# Side-chain replacements in a minibinder against a macro domain-containing protein

A tyrosine on a loop of the target, a macro domain-containing protein, was the most distinctive residue of the site, with three helices of a 69-residue minibinder gathered around it. All structures and effects on binding described here came from computation, and none was measured.

Target sequence: MTSKVTDIFVFGSNLAGIHGAGAARFAVLHHGAIYGRGIGIQGRSYGIPTKGWKIETLPLEEISGYVERFKEFARSNPDWTFYITPIGCGLAGYKRPQIRPMFDGMPENCRFAETWEDADL

Starting binder sequence: GLSREEVKARFMAAVRISERLRRRMFGDKSDAELEAMVDLAWDAYGPERARALFEQLEADLERLDREER

In the starting model this residue, target Tyr35, met Met25 and Phe26 from helix 2 of the binder, Met37 from helix 3 and Leu57 from helix 4. Nearby, binder Asp60 formed a salt bridge with target Arg25. Each candidate was made from, and compared with, the best design so far, called the parent. Residues below belong to the binder unless assigned to the target.

## Helices 2 to 4 and the loop after helix 2

Glutamate in place of Pro47 was predicted to be neutral. Neither residue made a steady target contact from this position in helix 4. Leu40 came to rest against target Ala16, but with no overall gain the starting design remained the parent.

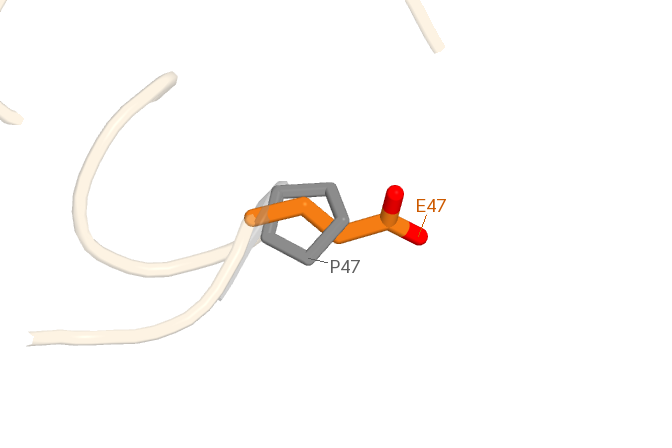
Glutamate (orange) in place of Pro47 (gray), with no target residue (blue in the close-ups) near enough to be drawn. Here and below, any dashes link polar atoms that lie close in one sampled model; only those that persist from model to model count as bonds in the text.

Isoleucine in place of Phe26 was predicted to be deleterious. The phenylalanine had packed against target Tyr35, whereas the candidate could not be placed reliably on the target. A shorter, branched side chain may have been a poor substitute for contact between two rings.

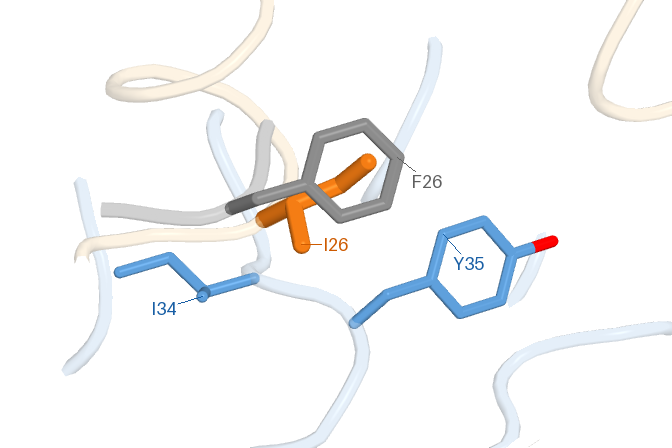
Isoleucine in place of Phe26, with target Ile34 and Tyr35.

For isoleucine in place of Tyr45, in helix 3, the prediction was neutral. The tyrosine had lain against target Ile55. Its ring and hydroxyl appeared dispensable, although the candidate's pose was too uncertain to show what isoleucine did instead.

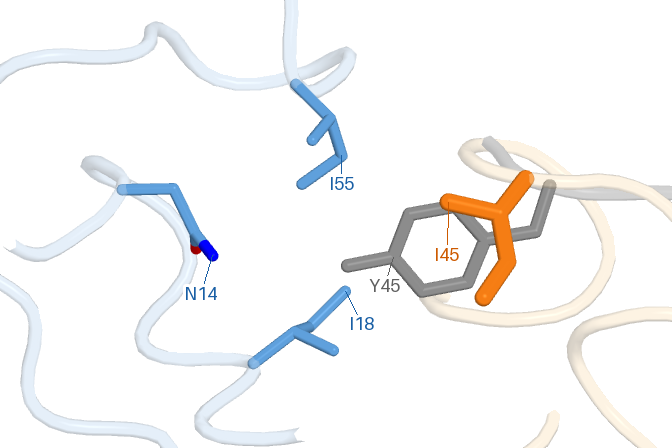
Isoleucine in place of Tyr45, with target Asn14, Ile18 and Ile55.

Proline in place of Gly27, together with isoleucine in place of Lys29, was predicted to be deleterious. In the parent's loop, Gly27 had grazed target Ile34 and Lys29 had rested on target Gly36; the candidate gave no dependable pose. Both new residues restrict the backbone and might have distorted the loop, but their effects were not separated.

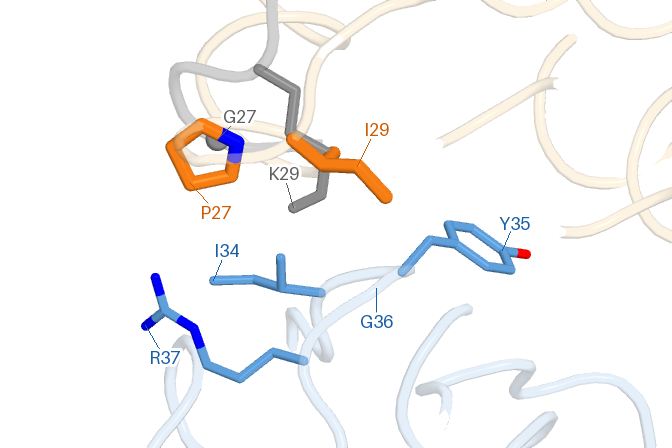
Isoleucine in place of Lys29 and proline in place of Gly27, with target Ile34, Tyr35, Gly36 and Arg37.

A candidate with lysine in place of Gly27 and methionine in place of Gln56 was predicted to be deleterious. Gln56, in helix 4, had packed against target Arg25, and the new contacts could not be established. Loss of glycine's flexibility beside target Ile34 or loss of a polar amide beside the arginine could have been responsible.

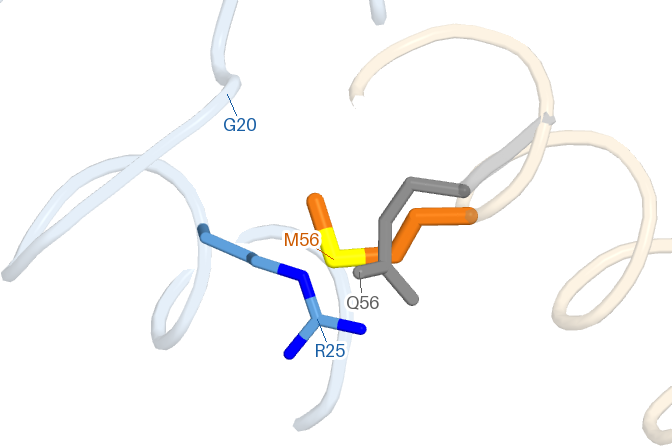
Methionine in place of Gln56, with target Gly20 and Arg25.

Asparagine in place of Leu53, in helix 4, was predicted to be neutral. Packing against target Gly20 gave way to a hydrogen bond with target Tyr35. The bond may only have offset the lost packing and the cost of taking an amide out of water. The starting design was still the parent.

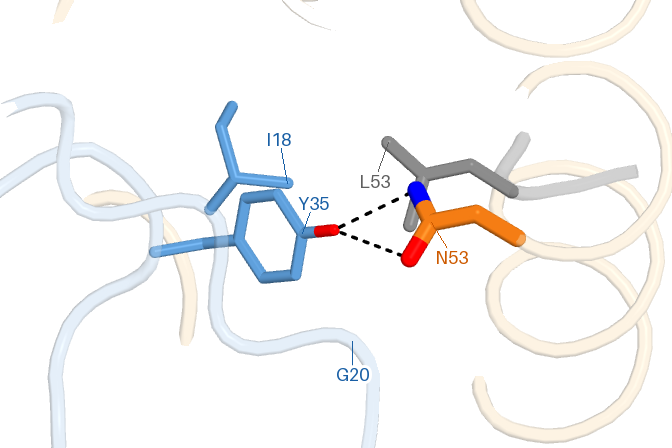
Asparagine in place of Leu53, with target Ile18, Gly20 and Tyr35.

Leucine in place of Tyr45, combined with isoleucine in place of Leu57, was predicted to be beneficial. Leu45 only brushed target Ile55, where the tyrosine had packed, and Ile57 kept the contact with target Tyr35. Elsewhere, Leu40 settled against target Ala16 and Gln56 gained a hydrogen bond to target Arg25, suggesting a small adjustment in how the helices sat. This candidate became the parent, carrying both replacements forward.

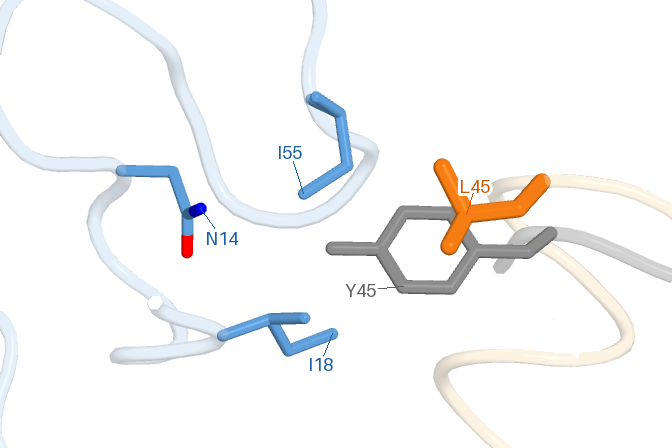
Leucine in place of Tyr45, with target Asn14, Ile18 and Ile55.

## Charged residues around the interface

Tyrosine in place of Lys29 and histidine in place of Arg51 were together predicted to be deleterious. Tyr29 preserved the loop's packing on target Gly36 and added a hydrogen bond to its backbone, while position 51 in helix 4 had no steady contact before or after. The bond from Gln56 to target Arg25 disappeared, however, so a local gain may have been outweighed by a poorer fit elsewhere.

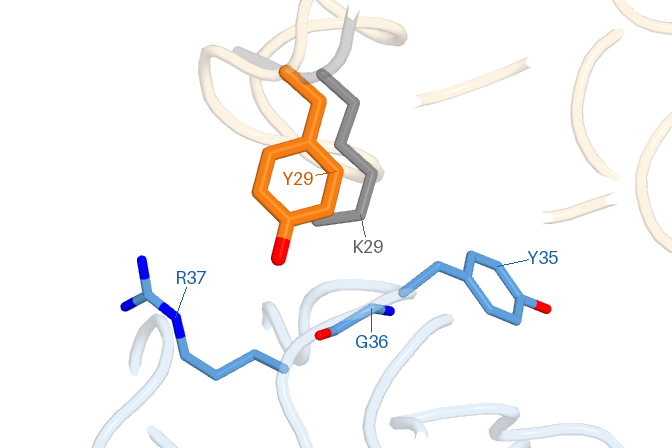
Tyrosine in place of Lys29, with target Tyr35, Gly36 and Arg37.

With arginine in place of Ala41 and alanine in place of Asp60, the predicted effect was strongly deleterious. Asp60, in helix 4, had paired with the positive charge of target Arg25 and leaned on target Leu29, while Ala41, in helix 3, had just reached target Ile18. No reliable pose emerged. Removal of the salt bridge was a plausible cause, but so was crowding by the large arginine.

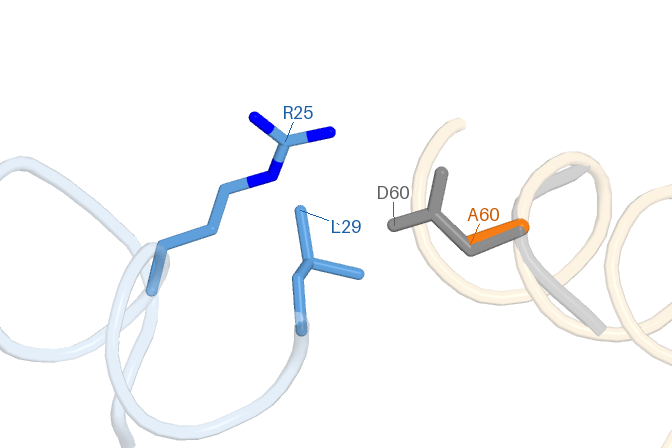
Alanine in place of Asp60, laid onto the parent's pose, with target Arg25 and Leu29.

Isoleucine in place of Arg24 was predicted to be strongly deleterious. From helix 2, the arginine had hydrogen-bonded to the backbone of target Leu29, and without it the binder's placement was uncertain. An isoleucine side chain has neither arginine's reach nor its hydrogen-bond donors, so this single replacement pointed to the bond as an anchor.

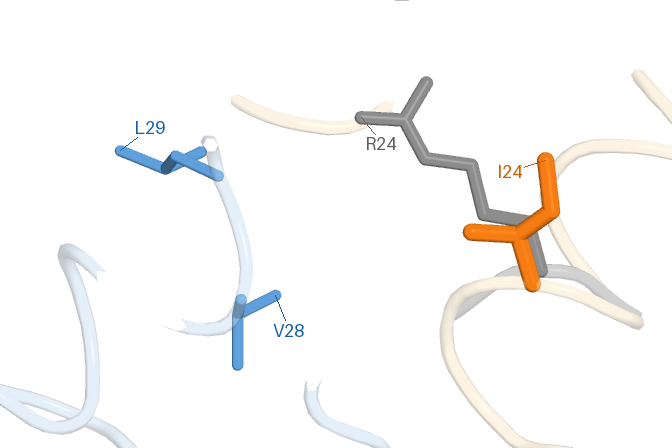
Isoleucine in place of Arg24, with target Val28 and Leu29.

## The nonpolar face over target Tyr35 and Ile18

Methionine in place of Phe26, paired with valine in place of Leu40, was predicted to be neutral. Met26 still packed against target Tyr35, perhaps because its flexible chain could follow the ring. In helix 3, Leu40 had packed against target Ala16 and Ile18, whereas the shorter valine only skimmed these and target Trp53. Lys29 gained a hydrogen bond to the backbone of target Tyr35. Neither replacement was kept.

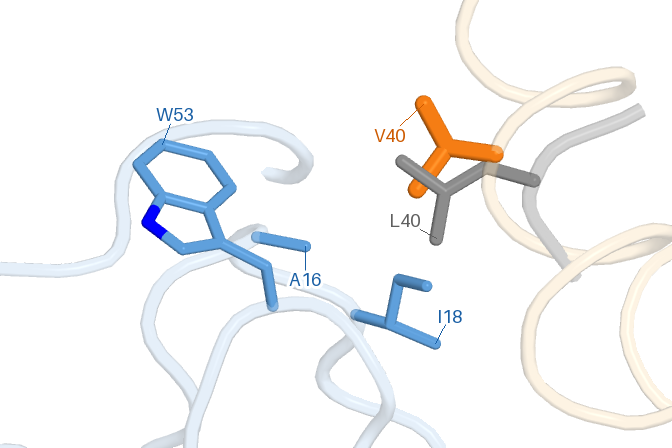
Valine in place of Leu40, with target Ala16, Ile18 and Trp53.

The combination of methionine in place of Gly27 and lysine in place of Ile57 was predicted to be strongly deleterious. Ile57 had offered a nonpolar surface to target Tyr35, where a charge could be costly to bury. The loop glycine near target Ile34 was also lost, and without a trustworthy pose neither explanation could be preferred.

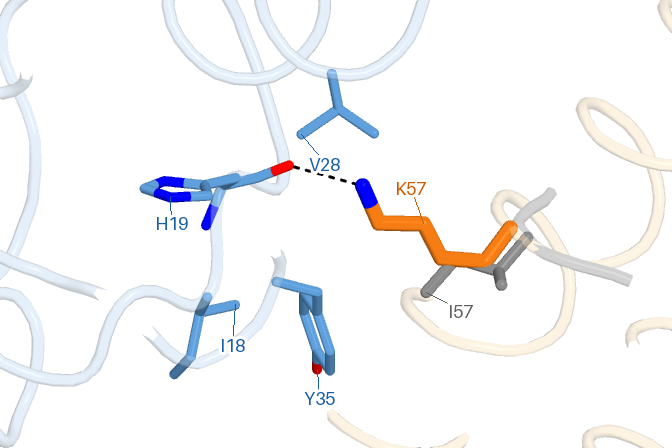
Lysine in place of Ile57, with target Ile18, His19, Val28 and Tyr35.

Valine in place of Met25, in helix 2, gave a neutral prediction and was not retained. Both residues packed against target Tyr35 and formed a main-chain hydrogen bond with its backbone, an interaction that needs no particular side chain. Asp60 gained packing on target Arg25, as did Leu64 on target Leu29, while Gln56 lost its hydrogen bond to target Arg25.

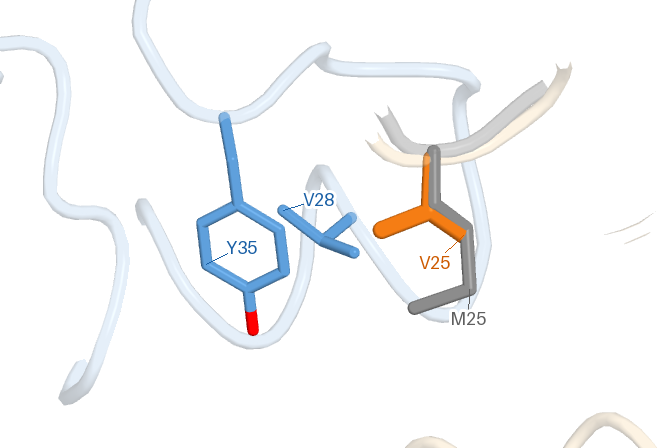
Valine in place of Met25, with target Val28 and Tyr35.

Leucine in place of Phe26 was predicted to be strongly deleterious. The ring that had met target Tyr35 was gone, and the complex could not be modelled with confidence. As with isoleucine, nonpolar character alone seemed insufficient here, and shape or reach probably mattered.

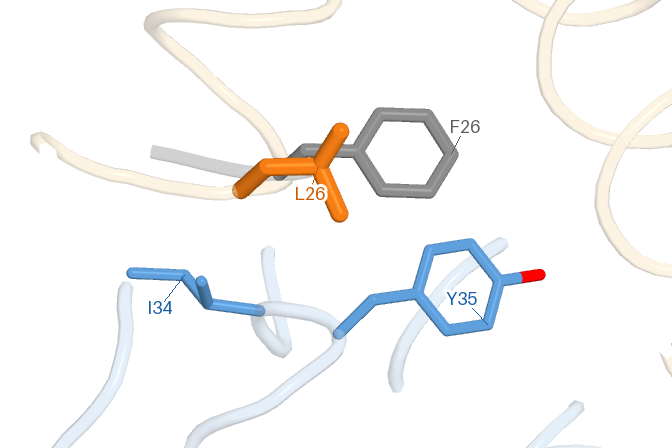
Leucine in place of Phe26, with target Ile34 and Tyr35.

Phenylalanine in place of Leu40, with leucine in place of Ile57, was predicted to be deleterious. Phe40 kept the packing on target Ala16 and Ile18 and extended it to target Trp53, and Leu57 still met target Tyr35. These contacts did not explain the decline.

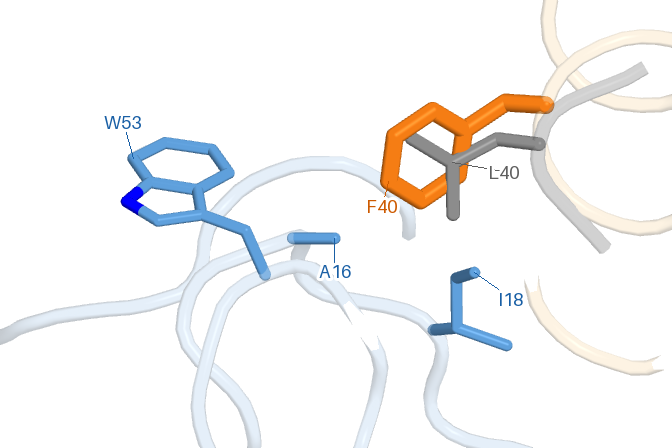
Phenylalanine in place of Leu40, with target Ala16, Ile18 and Trp53.

A candidate carrying valine in place of Met25 and methionine in place of Ile57 was predicted to be deleterious. Both positions kept their contacts with target Tyr35, and Gln56 lost its hydrogen bond to target Arg25. Valine alone had been neutral despite losing the same bond, which implicated Met57, at least in this pairing. The more rigid isoleucine may have fitted the tyrosine better.

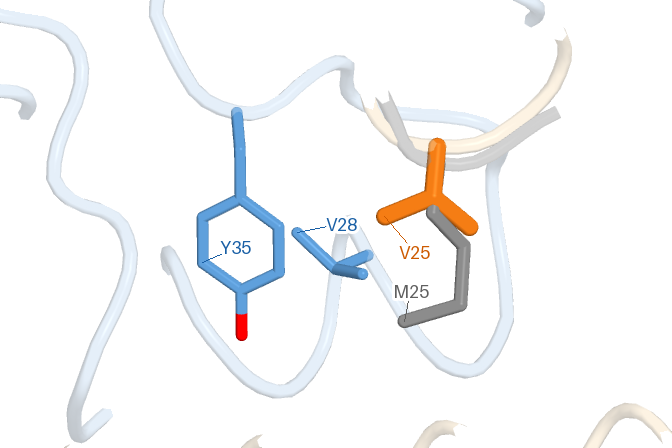
Valine in place of Met25, with target Val28 and Tyr35.

Arginine in place of Leu40 and phenylalanine in place of Leu53 were jointly predicted to be strongly beneficial. Leu53 had made only glancing contact with target Ile18 and Gly20, whereas Phe53 packed against both and against target Tyr35. Arg40 gave up the leucine's packing and found no steady partner. Lys29 gained a hydrogen bond to the backbone of target Tyr35, while Ala44 lost its packing on target Lys54 and Gln56 its bond to target Arg25. The larger ring plausibly filled space left by the small target glycine, although no candidate isolated its effect. Both replacements passed into the new parent.

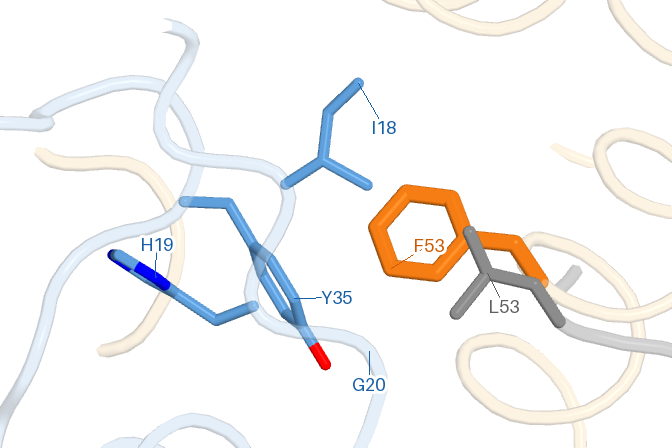
Phenylalanine in place of Leu53, with target Ile18, His19, Gly20 and Tyr35.

In this parent, leucine in place of Phe26 was predicted to be deleterious. Leu26 still packed against target Tyr35, Leu45 reached target Ile18, and hydrogen bonds formed from Gln56 to the backbone of target Gly20 and from Asp60 to target Tyr35. These additions apparently did not make up for the ring, so Phe26 stayed. The penalty was milder than before, possibly because the surrounding interface now held the pose better.

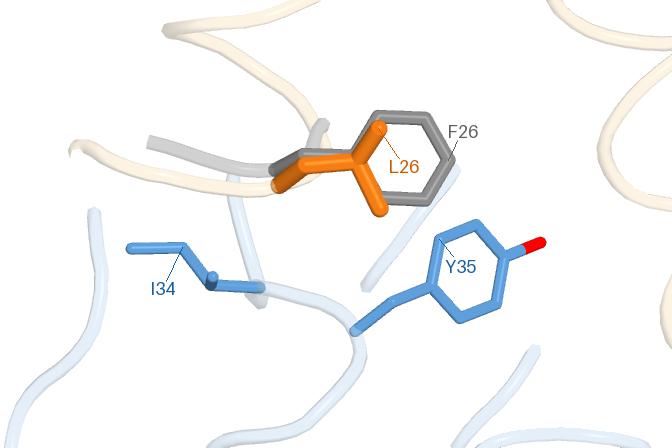
Leucine in place of Phe26, with target Ile34 and Tyr35.

Phenylalanine in place of Met37, in helix 3, was predicted to be beneficial. Methionine had packed only against target Tyr35, whereas the ring also covered target Ile18 and Gly36. Ala41 and Leu45 closed onto target Ile18, and Gln56 regained its hydrogen bond to target Arg25. A broad, rigid side chain appeared well suited to bridging the two target loops, and the replacement was kept.

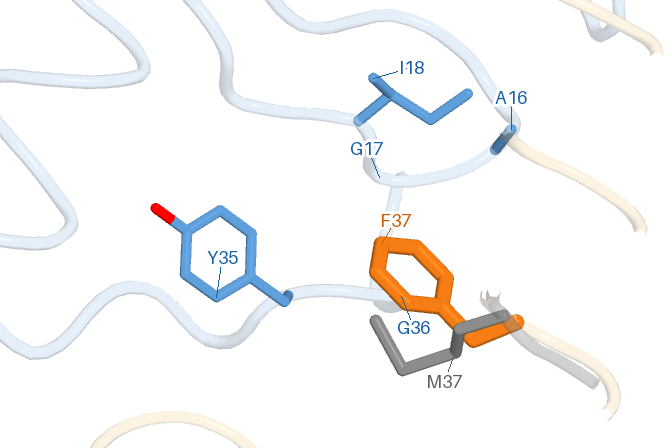
Phenylalanine in place of Met37, with target Ala16, Gly17, Ile18, Tyr35 and Gly36.

## The interface as a whole

The best design differed from the start by Phe37, Arg40, Leu45, Phe53 and Ile57. Together these replacements were predicted to be strongly beneficial, and the interface was modelled with confidence.

Final binder sequence: GLSREEVKARFMAAVRISERLRRRMFGDKSDAELEAFVDRAWDALGPERARAFFEQIEADLERLDREER

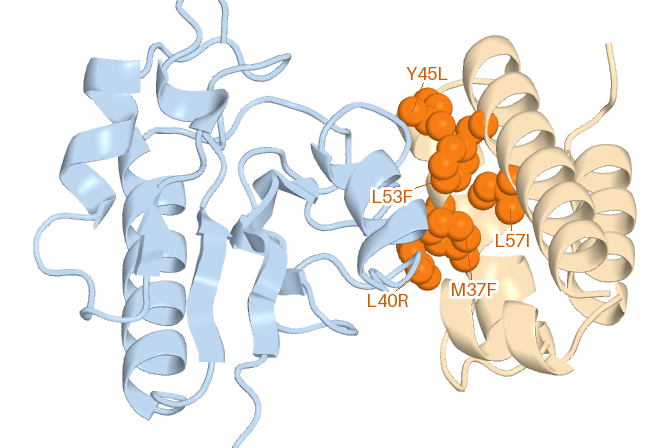
The whole final complex, with the target in pale blue, the binder in pale orange and the side chains that differ from the start as orange spheres.

The predictions favored a close-fitting, largely aromatic surface around target Tyr35 and Ile18. Phenylalanine was preferred at position 37 and, on evidence shared with Arg40, at position 53, each ring touching both target residues. Position 26 suited phenylalanine, with methionine tolerated in one pairing. Isoleucine appeared the best choice at position 57, although it was always varied alongside another residue.

Around this core, the favored design kept Arg24 bonded to the backbone of target Leu29, with Gln56 and Asp60 facing target Arg25. Arg63 also lay near that target arginine, a possible repulsion that went untested. Positions 25, 45 and 47 tolerated the single replacements tried, and position 40 needed no steady contact. The predictions argued against leucine or isoleucine at position 26 and against isoleucine at position 24. Less directly, paired replacements cautioned against removing Gly27 or Asp60, putting isoleucine or tyrosine at position 29, or placing lysine at position 57.